Engineer: The target is a nuclear transport factor 2 family protein from Pseudonocardiaceae: MANTRTIEVSDETLARVRLLQSAWQASADAVIDRLLNAFMQFDAAEPDRLEVHATYDGNLVKGSFDVRTRHLTITEGPLAGQSFKSPSGAAMALVRHLNPEVHNNRNGWTFWTITGTGHPLQTVRSDGPRRFT

The starting antibody Fv, numbered sequentially along each chain, is: VH: DVQLQESGPSLVKPSQTLSLTCSVTGDSITRQPWSWIRKFPGNRLEYMGYVFDVDDIDYNPSLKSRISITRDTSKNQYYLDLNSVTTEDTATYYCANLAGDYWGQGTLVTVSA VL: DIVLTQSPATLSVTPGNSVSLSCRASQSVDNVLHWYQQKSHESPRLLIKYASERESGIPSRFRGRGRGTRFRLSINSVETEDFGMYFCQQQNEFPLTFGGGTKLEIK

Here is the predicted structure of the unmutated complex.
């Protein structure tokens, strides 16, 4: 057995691991590894992305805001498929594309609206449905 | 309940750096952008800049060569550094979130020899 | 920079009367214009966001309207606690800018 280590767990935790070993026909190591991989691929019920949208010059544009990286990807409408390092970068690119005759230095935190709640993106940090850390 | 409190010197000499701290309680500073705003004698308000993280910072171009806004998440504080001050930098300095619904009480900073 | 011009600079009113304050932007700010009240020795207080949305706890006698370059804040039946400075702010484009303010004072 190469590169193995022992950890101390409660009797209750061990019983749960043993139950999964039987259910999965797997070693304790394989059970723990499978659980860790499932957890690290992230629970889809926890939002790490927020659906956002904006209407500009009559165009509805949809995007996905990654809470951890703070990148915004436009998913529908003009510039669909493009990703930006910040909400303001996405807003400025969109304005430049749709109306090149105006100054495009937009504040993305007020430009994008969280889909479903109707709140501007800047409010998600104060009153969002879940805490971001 | 979110509360903001400015702290720092009330008197700074010309050519020095003005350094202020905003202490935030009731929420993590990592959850939203935070700004500095100042009010000059004569009731003129000026947006100085905001910080969210290293990739999401904005400084008023009128101050860009002199201003730095930083944060320390472990202390839940963010900071203003304004270099090479003159008497024209005499103002009441406020910290506030970018959305503008939370403000500190303000601190008067006088720049005088 | 977007310049916000507020008028009048001073507005004298008897309590109980209604007033309207003006804010004009040098270029369109869409609806991304906010109104603040600042009383003596206090911090600014957000009244209206996005031209017309009252902040929580703000009395219904405060109403905002406008889009583009022209905005107004109305105060119906002014009360004695309403006297002070009023500022508009645009947050549509960087740098964020404030208007010069309107002083609302007792007549």
């Amino acid at each position: 057995m190469a590169n193995t280590r022992t950890i101390e767990v409660s009797d209750e935790t061990l019983a749960r691991v043993r139950l999964l070993q039987s259910a999965w026909q797997a070693s304790a190591d394989a059970v723990i590894d499978r659980l860790l991989n499932a957890f690290m691929q992230f629970d889809a019920a926890e939002p790490d992305r927020l659906e956002v949208h904006a209407t500009y010059d009559g165009n509805l544009v949809k995007g996905s805001f990654d809470v951890r990286t703070r990148h915004l990807t436009i998913t529908e409408g003009p510039l669909a498929g493009q990703s930006f390092k910040s909400p303001s970068g996405a807003a400025m690119a969109l304005v430049r594309h749709l109306n090149p005759e105006v100054h495009n230095n937009r504040n993305g935190w007020t430009f994008w609206t969280i889909t479903g709640t109707g709140h501007p993106l800047q409010t998600v940090r104060s009153d969002g449905p879940r805490r971001f850390t | 309940d979110v509360q903001l409190q400015e702290s720092g010197p009330s008197l700074v000499k010309p050519s020095q750096t003005l350094s202020l701290t905003c202490s935030v309680t009731g929420d993590s500073i990592t959850r939203q952008p935070w700004s500095w705003i100042r009010k000059f004698p004569g009731n003129r308000l000026e947006y100085m800049g905001y910080v969210f993280d290293v990739d999401d910072i904005d400084y008023n171009p009128s101050l860009k060569s002199r201003i730095s806004i930083t944060r320390d998440t472990s202390k839940n504080q963010y900071y203003l550094d304004l270099n090479s001050v003159t008497t024209e930098d005499t103002a009441t300095y406020y910290c506030a979130n970018l959305a503008g619904d939370y403000w500190g009480q303000g601190t008067l900073v006088t720049v005088s020899a | 920079d977007i310049v916000l011009t507020q008028s009048p600079a001073t507005l004298s009113v008897t309590p109980g009367n209604s007033v309207s304050l003006s804010c004009r932007a040098s270029q369109s700010v869409d609806n991304v214009l906010h109104w603040y009240q600042q009383k003596s020795h206090e911090s600014p207080r957000l009244l209206i966001k996005y031209a017309s949305e009252r902040e929580s706890g703000i009395p219904s006698r405060f109403r905002g309207r406008g889009r583009g370059t022209r905005f107004r804040l109305s105060i119906n039946s002014v009360e004695t606690e309403d006297f002070g400075m009023y500022f508009c702010q645009q947050q549509n484009e960087f740098p964020l800018t404030f208007g010069g303010g309107t002083k609302l004072e007792i007549k």

Analyst: All structures and binding outcomes here are computed, not measured.

Engineer: Is a design with VH P33L and VL Q91A predicted to give the target a stronger partner than the starting reference?

Analyst: No, a weaker one, so the reference stays. VH Pro33 rests against the target's Trp109, and the backbone of VL Gln91 hydrogen-bonds to its Asn107 and Thr110. The variant has no reliable pose, and neither swap can be singled out.

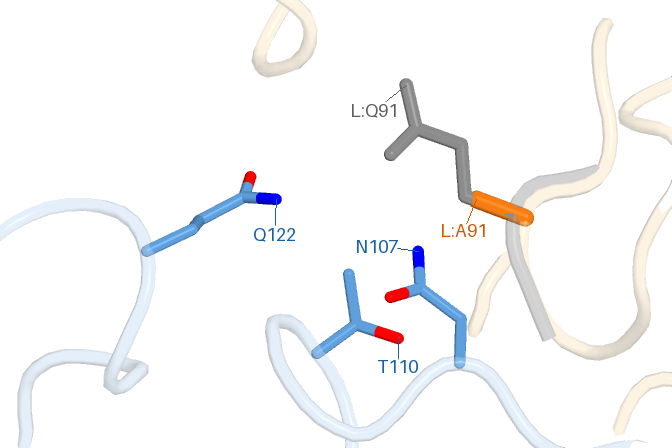
VL Q91A laid onto the earlier pose near target Asn107, Thr110 and Gln122, with the old side chain gray, the new one orange and target residues blue. These views use one predicted model apiece and draw its polar contacts as dashes; the text goes by what most predictions agree on, which may be fewer bonds.

Engineer: What is the expected affinity change for VL N92L with VL E93F?

Analyst: An increase, and this becomes the reference. VL Leu92 keeps the backbone hydrogen bond to target Asn107. VL Glu93 touches target Asn105 and forms a salt bridge with Arg106, whereas Phe93 simply lies against that arginine. An aromatic face may suit it better than a charge, though the swaps share the credit. VH Ala99 loses contact with target Gln122.

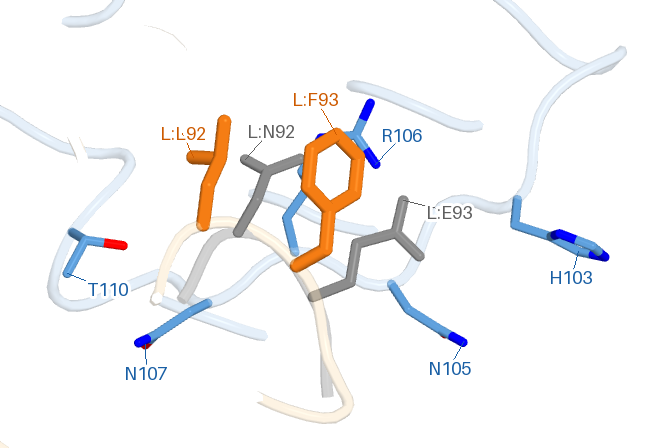
VL N92L and E93F beside target Asn105, Arg106 and Asn107.

Engineer: How would VH Y50I change the modelled engagement with the target?

Analyst: It weakens engagement greatly. VH Tyr50 only grazes target Ser88 and Trp109, yet isoleucine leaves the binding arrangement uncertain. Such light contacts don't explain the loss; the ring may support neighboring binder residues.

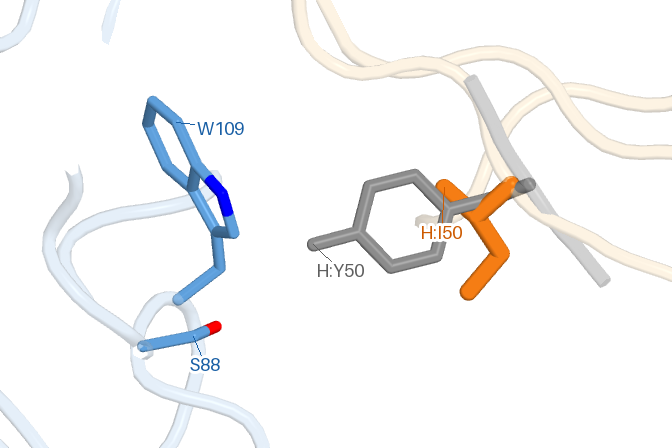
VH Y50I near target Ser88 and Trp109.

Engineer: Does VH D56G make a stronger predicted partner than the reference?

Analyst: No, a much weaker one, with no dependable pose. In CDR-H2, Asp56 sits against target Ser86 and hydrogen-bonds to Trp109. Glycine removes the side chain and allows more backbone freedom, and either could be costly.

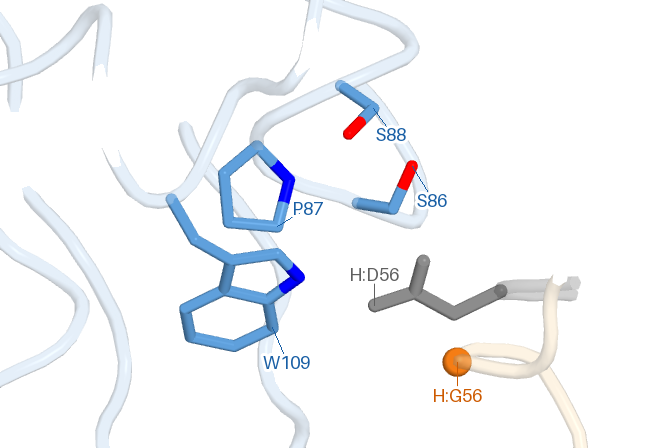
VH D56G near target Ser86, Ser88 and Trp109.

Engineer: What affinity change is expected from VH L98Q?

Analyst: An increase, making this the reference. In CDR-H3, Leu98 just brushes target Asn107 and Trp109, while Gln98 hydrogen-bonds to target Gln122. An amide probably suits these polar surroundings better than a hydrocarbon. VH Ala99 and VL Gln91 also gain contact with that glutamine, and VL Leu92 meets target Arg106.

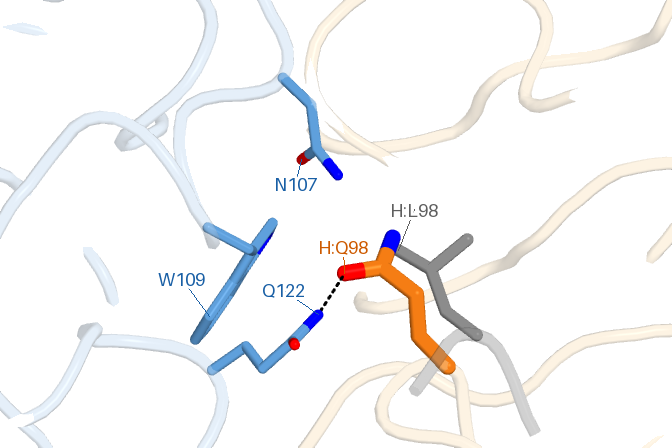
VH L98Q among target Asn107, Trp109 and Gln122.

Engineer: How would VH P33S with VH F52M affect predicted engagement?

Analyst: It leaves engagement about unchanged, so neither is kept. VH Ser33 gives up proline's contact with target Trp109, but Met52, like phenylalanine, lies against target Arg70 and Trp109. Elsewhere, VL Tyr50 gains contact with target Thr110, and VH Asp101 loses a salt bridge to target Arg125. These changes may offset each other.

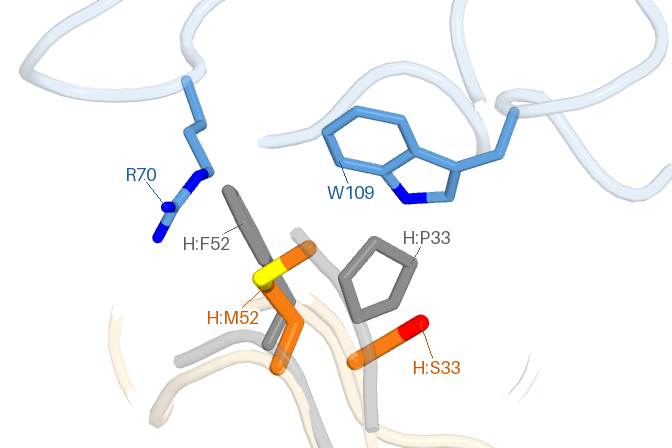
VH P33S and F52M beside target Arg70 and Trp109.

Engineer: Do VH R31K and VH D53W give a stronger partner in the predictions?

Analyst: Yes, a far stronger one, and both enter the reference. VH Arg31 hydrogen-bonds to the target's Arg125 backbone, touches Ser126 and forms a salt bridge with Asp127; lysine instead lies along that stretch of loop. VH Asp53 scarcely reaches target Thr69, whereas tryptophan leans on target Arg70, plausibly offering it a broad aromatic face. VH Asp55 also gains a salt bridge with target Lys85. This design alone can't divide the credit.

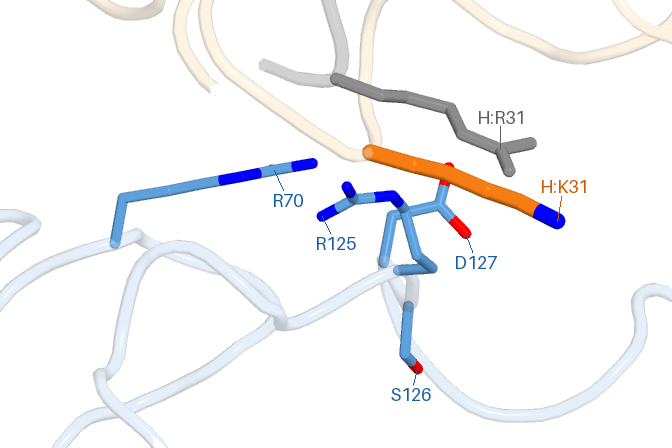
VH R31K near target Arg70, Arg125, Ser126 and Asp127.

Engineer: What is the expected affinity change with VH K31V and VH P33V?

Analyst: A large decrease, without a trustworthy pose. Valine may be too short to follow target Arg125 through Asp127 as VH Lys31 does. Replacing VH Pro33 could also disturb CDR-H1 beside target Trp109, although the design with serine there holds up.

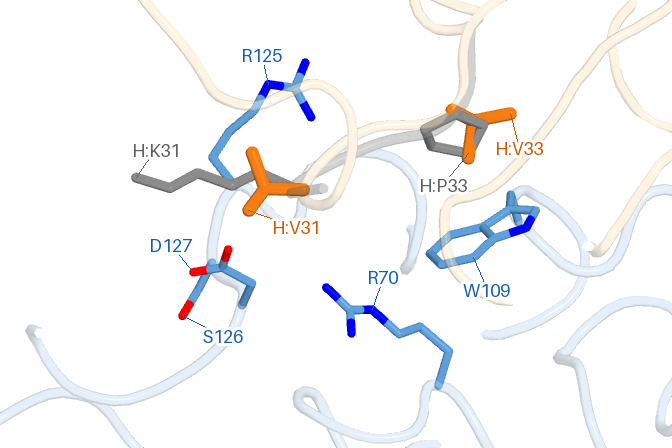
VH K31V and P33V laid onto the earlier pose near target Trp109, Arg125, Ser126 and Asp127.

Engineer: How would VH K31R with VH Q98F alter modelled engagement?

Analyst: It weakens engagement sharply, and the binder's placement becomes unclear. In the reference, VH Lys31 follows the target's Arg125 loop, and VH Gln98 hydrogen-bonds to target Asn107 and Gln122. Phenylalanine's side chain cannot make those bonds, which may account for part of the loss.

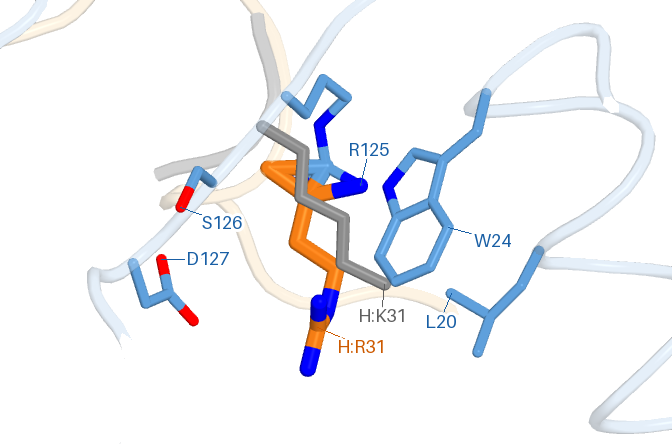
VH K31R near target Arg125, Ser126 and Asp127.

Engineer: Is VH Y50K predicted to make a stronger partner?

Analyst: No, a far weaker one, with no convincing pose. Lysine, like isoleucine, fails to replace the tyrosine that skims target Ser88 and Trp109. With both charged and hydrophobic replacements faring badly, the tyrosine's shape seems to matter.

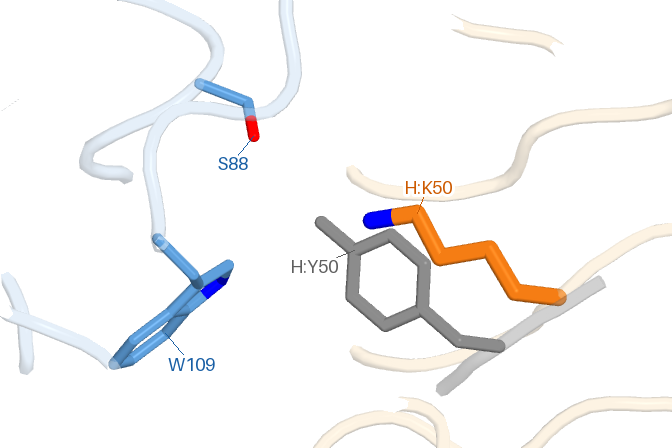
VH Y50K near target Ser88 and Trp109.

Engineer: What affinity change is expected for VH K31R with VH F52I?

Analyst: A large decrease. VH Arg31 retains only target Ser126 from lysine's contacts, and VH Thr30 loses its hydrogen bond and contact with target Asp127. VH Ile52 still touches target Arg70 and Trp109 as phenylalanine does, so the visible losses are in CDR-H1, though either swap could contribute.

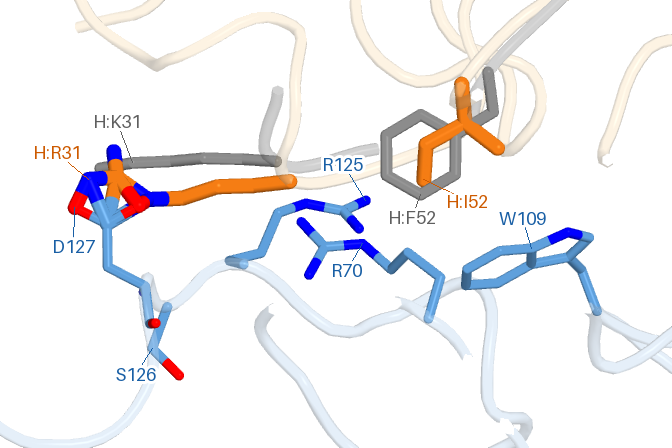
VH K31R and F52I near target Arg70, Trp109, Arg125, Ser126 and Asp127.

Engineer: How would VH K31R alone change predicted engagement?

Analyst: It weakens engagement. Arginine still touches target Arg125 and Ser126 and adds a backbone hydrogen bond to the latter, but both it and VH Thr30 stop resting against target Asp127. Since the charge is unchanged, lysine's slimmer tip probably fits better. The steeper drops in the paired designs suggest that VH Q98F and F52I carry costs of their own.

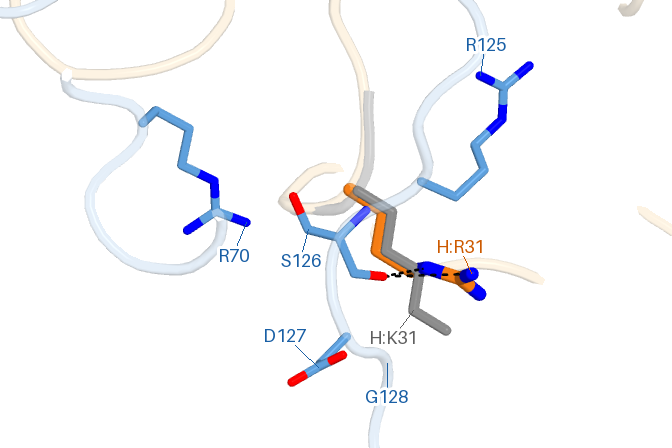
VH K31R beside target Arg125, Ser126 and Asp127.

Engineer: Do VH D55E and VL L96A yield a stronger predicted partner?

Analyst: No, a much weaker one, with no settled pose. VH Asp55 forms a salt bridge with target Lys85, and glutamate keeps the charge but lengthens the reach. VL Leu96 only grazes target Asn107, though shrinking it might leave a cavity. Either could be responsible.

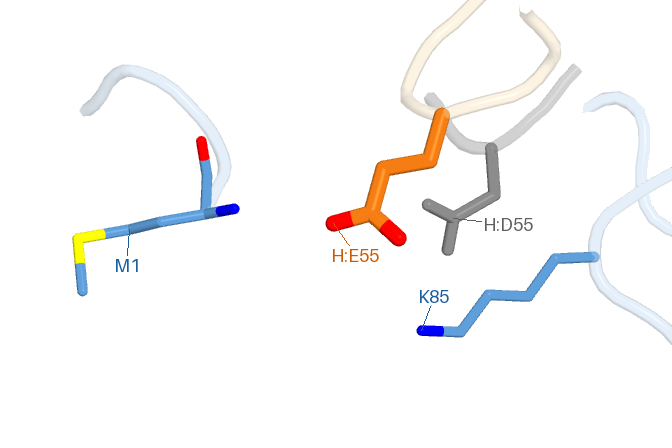
VH D55E laid onto the earlier pose near target Lys85.

Engineer: What is the expected affinity change for VL Q91V?

Analyst: None to speak of, so glutamine stays. Valine preserves the backbone hydrogen bonds to target Asn107 and Thr110, and trades glutamine's hydrogen bond to target Gln122 for contact with Thr110. The backbone seems to do the main work here.

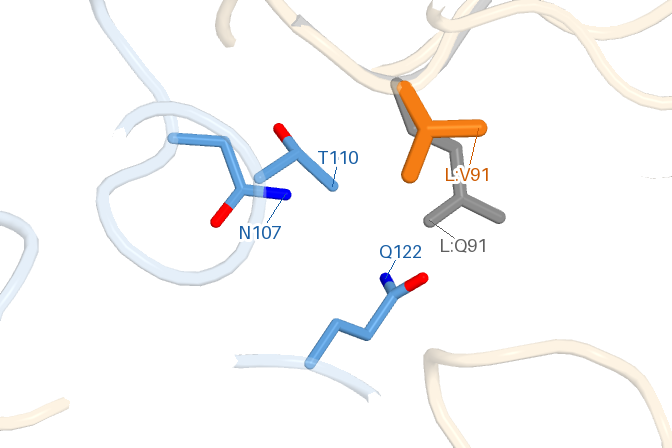
VL Q91V beside target Asn107, Thr110 and Gln122.

Engineer: How would VL F94V with VL L96S change modelled engagement?

Analyst: It weakens engagement greatly, leaving the pose in doubt. VL Phe94 nestles against target Ser88, Asn105, Arg106 and Asn107, and its backbone hydrogen-bonds to Asn105. Valine probably covers less of that surface, while serine removes VL Leu96's bulk beside target Asn107. Their effects can't be separated.

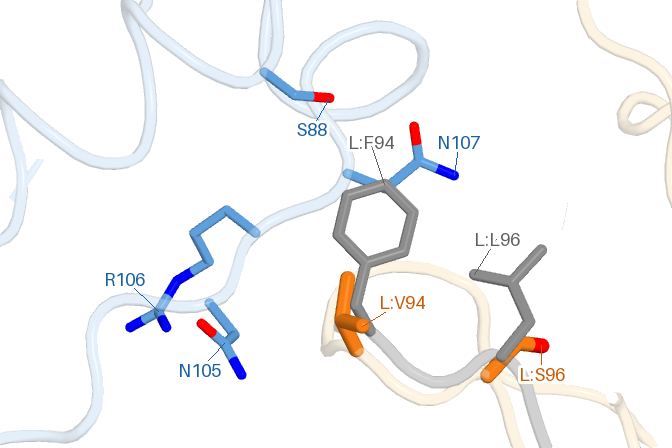
VL F94V and L96S near target Ser88, Asn105, Arg106 and Asn107.

Engineer: Which design comes out best overall?

Analyst: The one with VH R31K, D53W and L98Q plus VL N92L and E93F. It is predicted to bind far better than the start, with a confidently modelled interface: VH: DVQLQESGPSLVKPSQTLSLTCSVTGDSITKQPWSWIRKFPGNRLEYMGYVFWVDDIDYNPSLKSRISITRDTSKNQYYLDLNSVTTEDTATYYCANQAGDYWGQGTLVTVSA VL: DIVLTQSPATLSVTPGNSVSLSCRASQSVDNVLHWYQQKSHESPRLLIKYASERESGIPSRFRGRGRGTRFRLSINSVETEDFGMYFCQQQLFFPLTFGGGTKLEIK

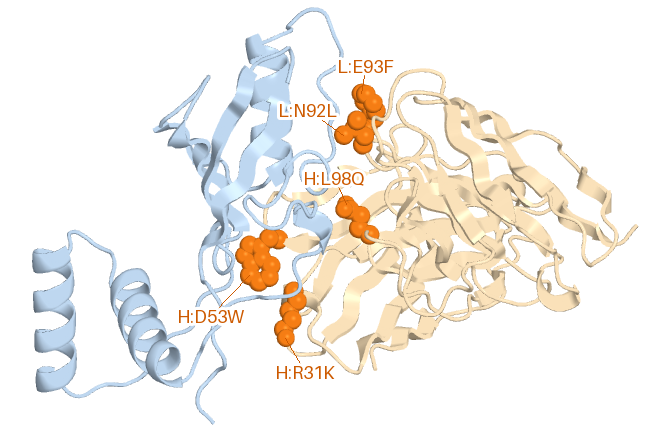
The final complex, with the target pale blue, the binder pale orange and side chains that differ from the start as orange spheres.

Engineer: What does this target want from a binder?

Analyst: The predictions favor aromatic side chains against its arginines: VH Trp53 at Arg70 and VL Phe93 at Arg106, though each arrives with a second swap. Along the target's Asn105 to Thr110 loop, they favor backbone hydrogen bonds from CDR-L3, with Leu92 and the broad ring of Phe94, while VL position 91 accepts glutamine or valine.

Polar patches favor well-placed polar partners: VH Gln98 for target Asn107 and Gln122, VH Asp56 for target Trp109, and probably VH Asp55 for target Lys85. Along target Arg125 to Asp127, VH Lys31 is preferred over arginine.

The predictions argue against replacing VH Tyr50 despite its faint contacts, or putting glycine at VH position 56. From paired swaps only, they also caution against hydrophobic residues at VH positions 31 and 98, isoleucine at VH position 52, leucine or valine at VH position 33, and shrinking VL Phe94 or Leu96.